# Swapping side chains in a minibinder against archaeal alanine--tRNA ligase

The target is alanine--tRNA ligase from Archaea.

Target sequence: MHLRTSGGGSGGAVERDGVRYIILEGSGDLRNLQGMAAELTRDASQPTVAVLGSRDDGGKLLVSLTEDSLASERHEASEVLSAISGHIGGSGGGSPTIAQGGGSNPDGLDAALAAARTHLGLD

Starting binder sequence: SETRSFANLGFSISTTMPDGVKIIVFVFDFKDAKGDPVLAIVVRIDGLPALQFVLKKTEKVRVVENDDYKVTFTPDFDNKTVDVKIEKQ

The predicted pose of the binder on its target:
Amino acid sequence: MHLRTSGGGSGGAVERDGVRYIILEGSGDLRNLQGMAAELTRDASQPTVAVLGSRDDGGKLLVSLTEDSLASERHEASEVLSAISGHIGGSGGGSPTIAQGGGSNPDGLDAALAAARTHLGLD
Amino acid sequence: SETRSFANLGFSISTTMPDGVKIIVFVFDFKDAKGDPVLAIVVRIDGLPALQFVLKKTEKVRVVENDDYKVTFTPDFDNKTVDVKIEKQ
């Protein structure tokens, strides 16, 4: 039994080889991004890689992977973050399943999210 | 139904239906690749995979449902509010 929506699909999500990829800019600070990422990556039956960014409180990036799933077997959150954080003039760190960072150049956020798509093989 | 502002941060609405099933709706203020405002929404019902989707500025109403439950979203991007109605079917 599944929920479904009248307006179409999920929007903004790409599925590749059993893993769902969500790359979006959000609003607010890292706490807002962390809340969204936690909900996106909670369900092991829907392995997910989430890359979320914000420019509302400086440049912020968060990468989260569904634990114990194809997403965490295929990718490492800290490696994804390392590949993209330079675009916002920053750095960061974390675990293999969740990593976050901030930087001095929020105007680089679009480039950071595009680099995430390239790093994850989505373009 | 419940109308909430998303002007500052995301929010969640939770309810326990008369049959004891918990429903949680998460709403986050996001932007798409073009920079247009969108709502990123997650609907979670006990025992079911979560449904996630994006509400665009052009949508006046969105319905999420199964045989047992219906959740209706009515966004107002000009006022940065969204009405969320949760009902048993």

All structures and outcomes described here come from computation, and none has been checked in the laboratory.

## Candidate 1: V42H

The binder's V42 lies in strand 4. Its partners are unknown, because the starting design cannot be placed reliably on the target. With histidine here, the candidate ranks lower. Its placement is also uncertain, so contacts offer no explanation, though histidine generally suits a strand less well than valine. The starting sequence remains the working design.

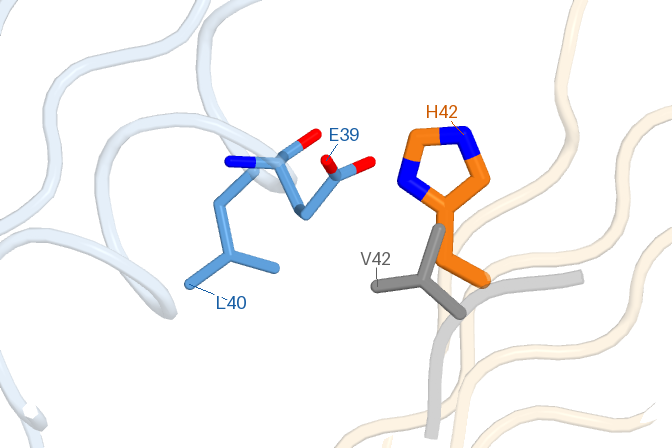
V42H is shown with the old side chain in gray, the new one in orange, and target residues E39 and L40 in blue. These views use one predicted model apiece and draw its polar contacts as dashes; the text goes by what most predictions agree on, which may be fewer bonds.

## Candidate 2: P49E

This swap trades a rigid loop proline, with no known partners, for a flexible, negatively charged glutamate. The ranking hardly moves. The binding mode is still unresolved, and the working design keeps P49.

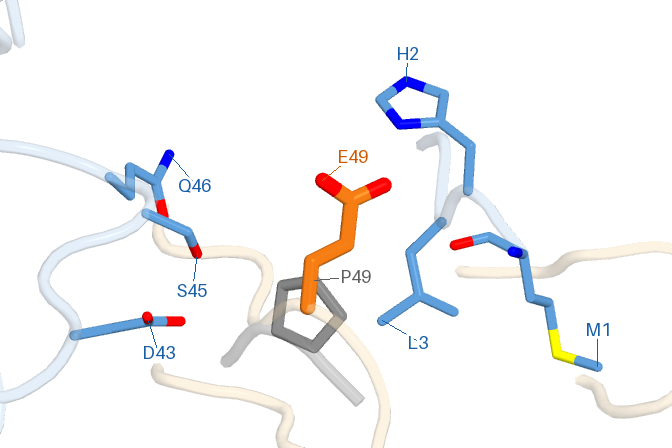
P49E is shown with target residues including M1, D43 and S45.

## Candidate 3: F30K

Lysine replaces the binder's F30 in strand 3, whose contacts are likewise undefined. The calculation disfavors the change. There is no dependable complex to inspect, but exchanging an aromatic ring for a charge may cost hydrophobic packing. F30 stays.

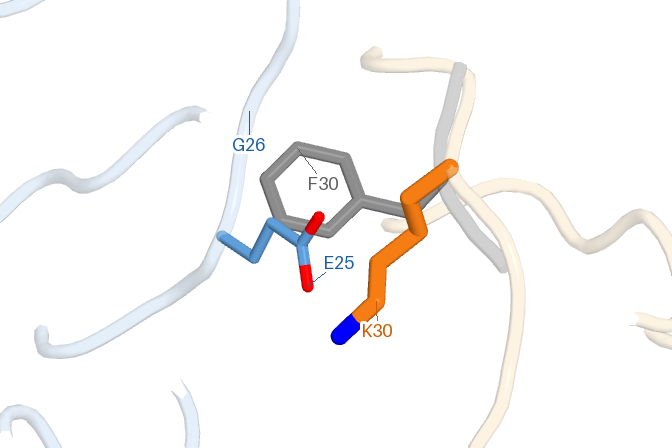
F30K appears beside target E25 and G26, with the old binder superimposed on the new pose.

## Candidate 4: V64T

In strand 6, the binder's V64, with no assignable contacts, becomes threonine, which has a similar shape but carries a hydroxyl. Predicted affinity is about the same. The complex is too uncertain to interpret, and the swap is not kept.

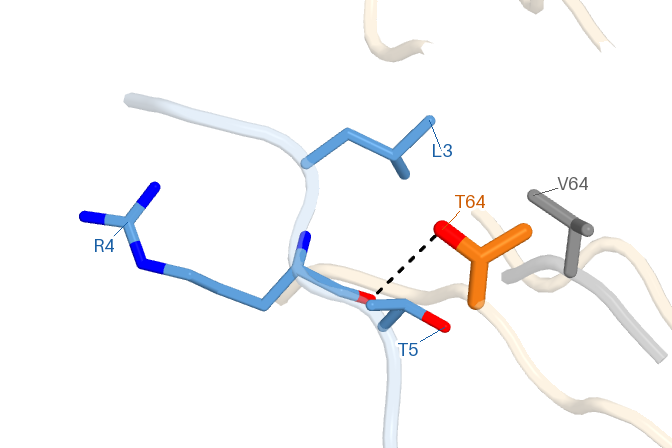
V64T is drawn with target L3, R4 and T5.

## Candidate 5: N66L

Hydrophobic leucine takes the place of N66, a polar binder loop residue with no established partners. This candidate ranks below the working design and is dropped. Its position on the target is unclear, which leaves the cause open.

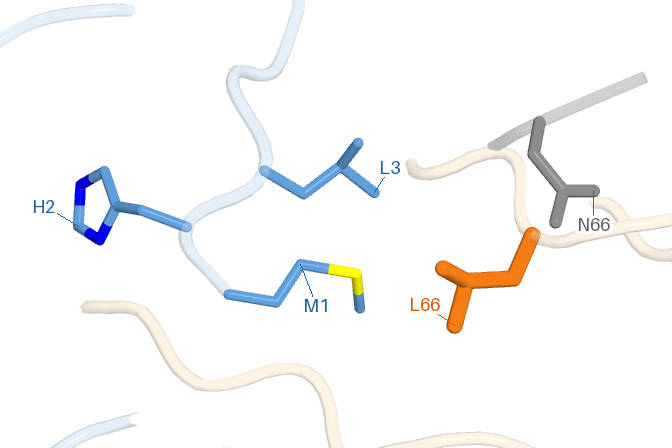
N66L is shown near target M1, H2 and L3.

## Candidate 6: Q52N

The binder's Q52, in strand 5, also has no contacts that can be trusted. Asparagine keeps its amide on a side chain one carbon shorter. The candidate ranks higher and becomes the working design.

The binder now takes a well-defined position on the target. N52 hydrogen-bonds to target R20, Q46 and T48 and to the backbone of target L40. It also rests against target Q46 and bonds to it through its own backbone. The shorter side chain probably holds the amide at a suitable distance from these polar groups, with less flexibility to lose on binding.

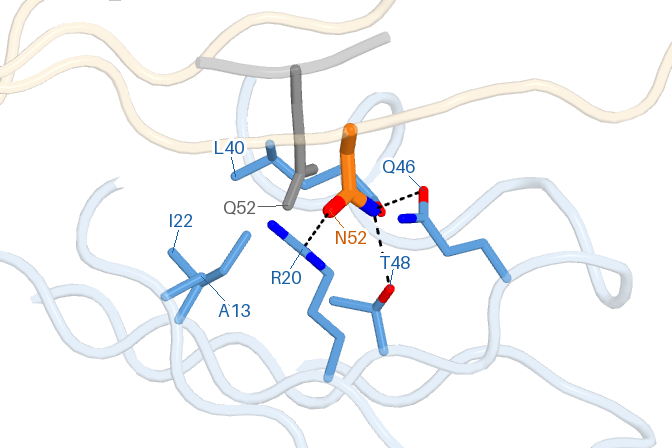
Q52N is shown among target residues including R20, L40, Q46 and T48.

## Candidate 7: N52F/E59D/F73A

In the binder, N52 makes the hydrogen bonds just described, loop residue E59 grazes target G7, G8 and G11, and F73 in strand 7 has no lasting contact. With all three swapped, predicted affinity falls sharply.

The binder no longer has a reliable placement. A phenylalanine ring cannot supply the amide's hydrogen bonds, which makes N52F a plausible cause. However, F73A could weaken the fold and E59D shortens a side chain near the target, so the blame cannot be assigned. None is kept.

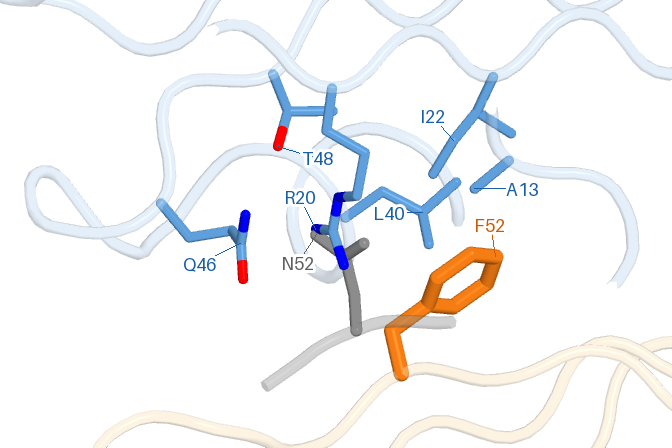
N52F is drawn with target residues including R20, L40, Q46 and T48.

## Candidate 8: L9R

The binder's L9 sits in a loop and touches target S27 and M36. Arginine here is favored by the calculation and joins the working design. R9 still meets target S27 but contacts N32 in place of M36. A long side chain with a polar tip may suit these polar neighbors better than leucine does.

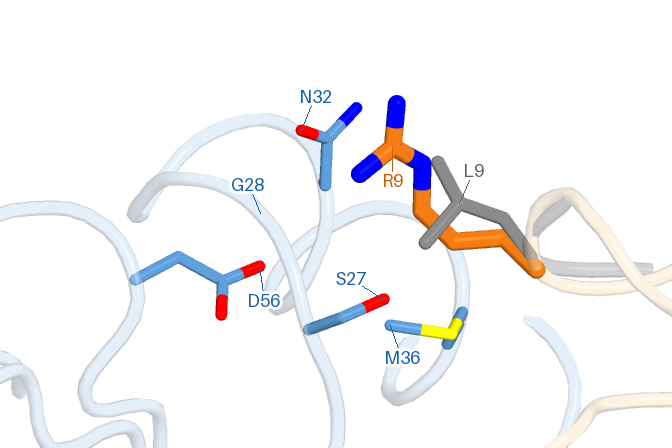
L9R is shown with target S27, G28, N32, M36 and D56.

## Candidate 9: L55I

L55, in the binder's strand 5, makes no consistent contact with the target. Changing it to its isomer isoleucine sends the candidate far down the ranking, and the binding mode becomes uncertain. Interface contacts do not explain this, though moving the branch closer to the backbone might disturb the binder's own packing. L55 is retained.

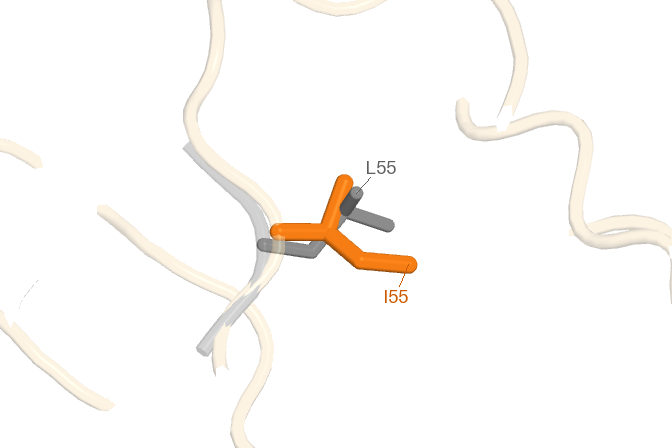
The L55I variant is overlaid on the earlier design's pose, with no target residue near enough to draw.

## Candidate 10: F30V

In the working design, F30 lies against target L24, E25, G26, M36, L40 and L52, a largely hydrophobic patch. Valine at this position is strongly disfavored, so the ring stays.

V30 reaches only target L24, G26 and M36. Elsewhere, binder V38 loses target L24, while binder N52 gains packing against target L40. Being hydrophobic is apparently not enough, since the side chain must also be large enough to cover the patch.

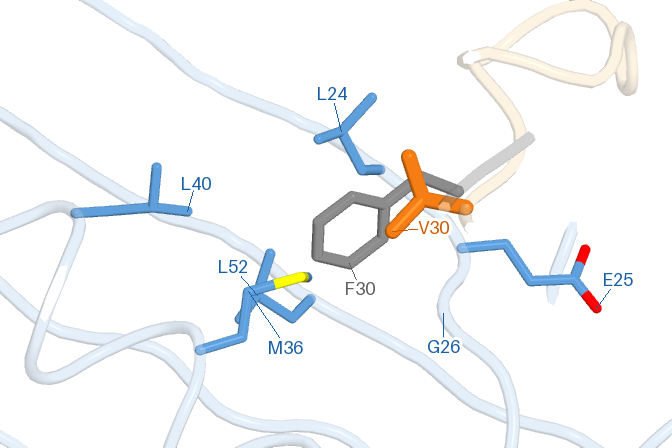
F30V is shown against target L24, E25, G26, M36, L40 and L52.

## Candidate 11: V64I

The binder's V64 touches target L3, and isoleucine enlarges it by one carbon. Predicted affinity falls, and the swap is discarded. I64 contacts target T5 in place of L3. Similarly sized threonine made little difference earlier, albeit in a poorly defined complex, so the extra bulk may be the problem.

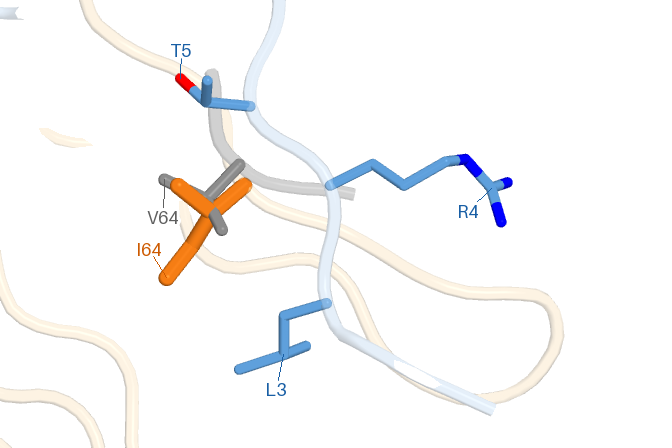
V64I appears alongside target L3, R4 and T5.

## Candidate 12: E2I/R44Q/K56E

The binder's E2, in strand 1, has no regular partner, and its loop residue K56 touches target G11. Its R44, in strand 4, forms a salt bridge with target E39 and hydrogen-bonds to that residue's backbone, while lying against the positively charged target R42. The triple swap ranks much higher and becomes the working design.

Q44 hydrogen-bonds to target E39 without putting a like charge beside R42. E56 only brushes target S10, G11 and G12, and I2 has no stable target contact. Relief of charge repulsion is a plausible reason for the gain, but the swaps arrive together and none can be credited alone.

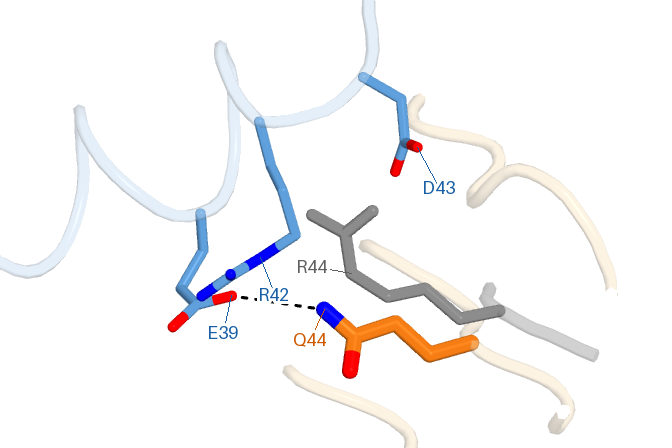
R44Q is shown with target E39, R42 and D43.

## Candidate 13: F30P

The binder's F30 now covers target L24, E25, G26, M36 and L52. With proline in its place, predicted affinity drops steeply.

The binder shifts, and P30 touches only target E25. Binder F26 picks up target L40, binder F28 trades target E39 for L24 and L52, and binder R9 loses target S27 and G28. As with lysine and valine, the missing ring is the likely cost, and proline may also distort the strand. The working design keeps F30.

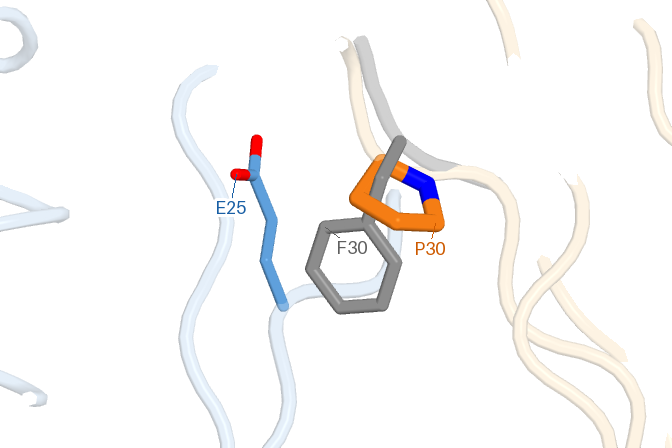
F30P is drawn with target E25, with the old binder superimposed on the new pose.

## Candidate 14: K88E

This swap reverses the charge of the binder's K88, a strand 8 residue with no persistent target contact. The calculation shows no clear preference. E88 does not engage the target either, which probably explains the indifference, and it is not carried forward.

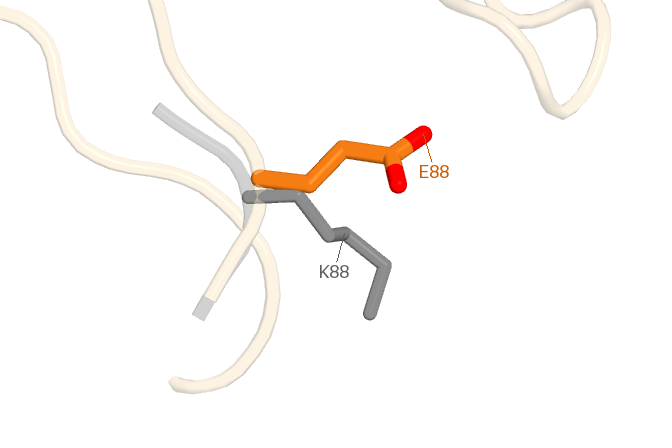
K88E is shown with no target residue close enough to include.

## Candidate 15: E59S

The binder's E59 skims G7, G8 and G9 in the target's glycine-rich loop. The serine candidate ranks lower and is set aside.

S59 has no steady partner, and other contacts rearrange. Binder L48 gains target L3, binder V54 gains target G11, and binder R62 bonds to the backbone of target G9. Meanwhile, binder R9 loses target S27 and G28, and binder L51 loses target R4. The cost may be indirect, but these mixed changes give no clear cause.

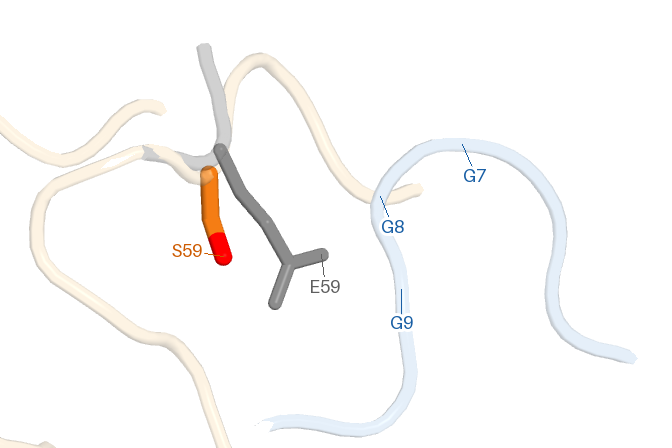
E59S is shown near target G7, G8 and G9.

## Candidate 16: R62K

R62, in the binder's strand 6, leans on target G7, and lysine preserves its positive charge. Predicted affinity is essentially unchanged, so R62 stays.

K62 touches target T5 and hydrogen-bonds to the backbone of target S6. The backbone of binder V63 exchanges a bond to target T5 for one to S6, binder V54 gains target G11, and binder L51 loses target R4 and T5. The gains and losses seem to cancel.

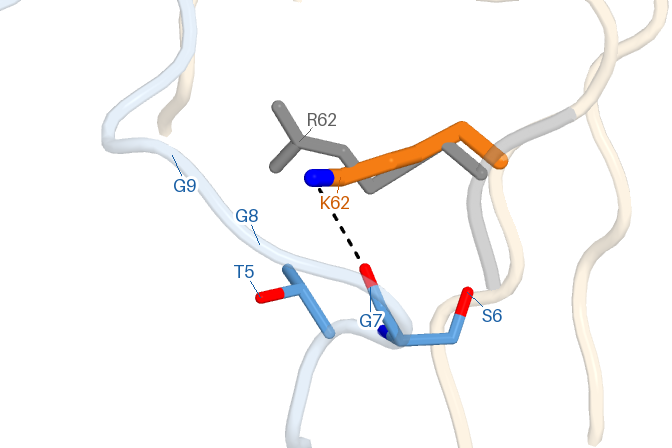
R62K is drawn with target T5, S6, G7, G8 and G9.

## The resulting design: E2I/L9R/R44Q/Q52N/K56E

Candidate 12 is the best design overall. It ranks far above the start and has a confidently predicted interface.

Final sequence: SITRSFANRGFSISTTMPDGVKIIVFVFDFKDAKGDPVLAIVVQIDGLPALNFVLEKTEKVRVVENDDYKVTFTPDFDNKTVDVKIEKQ

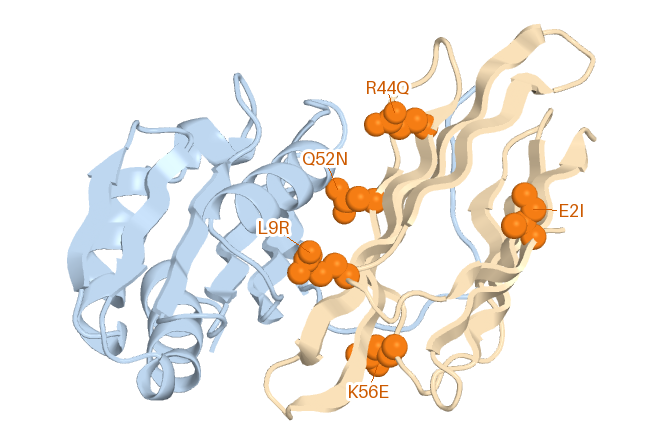
The whole final complex shows the target in pale blue, the binder in pale orange, and side chains that differ from the start as orange spheres.

## What this target wants from a binder

The predictions favor hydrophobic cover for target L24, M36, L40 and L52. The binder's F30 provides much of it, supported by F28, V38, A40 and V42. Position 30 appears to need a large ring, since lysine, valine and proline all rank lower.

At polar sites, the calculation prefers asparagine at binder position 52 for bonding to target R20, Q46 and T48, and arginine over leucine at position 9, beside target S27 and N32. A neutral hydrogen-bonding residue at position 44 may suit target E39 and R42, although that evidence comes from a combined swap.

The target's N-terminal stretch is held by packing from binder V43, I45, L51 and V64 and by backbone hydrogen bonds from binder V63 and E65. Nearby, position 62 accepts arginine or lysine. The predictions argue against extra bulk at 64, histidine at 42, leucine at 66 and serine at 59. They also favor keeping L55, where even a conservative swap without steady target contact carries a large predicted cost.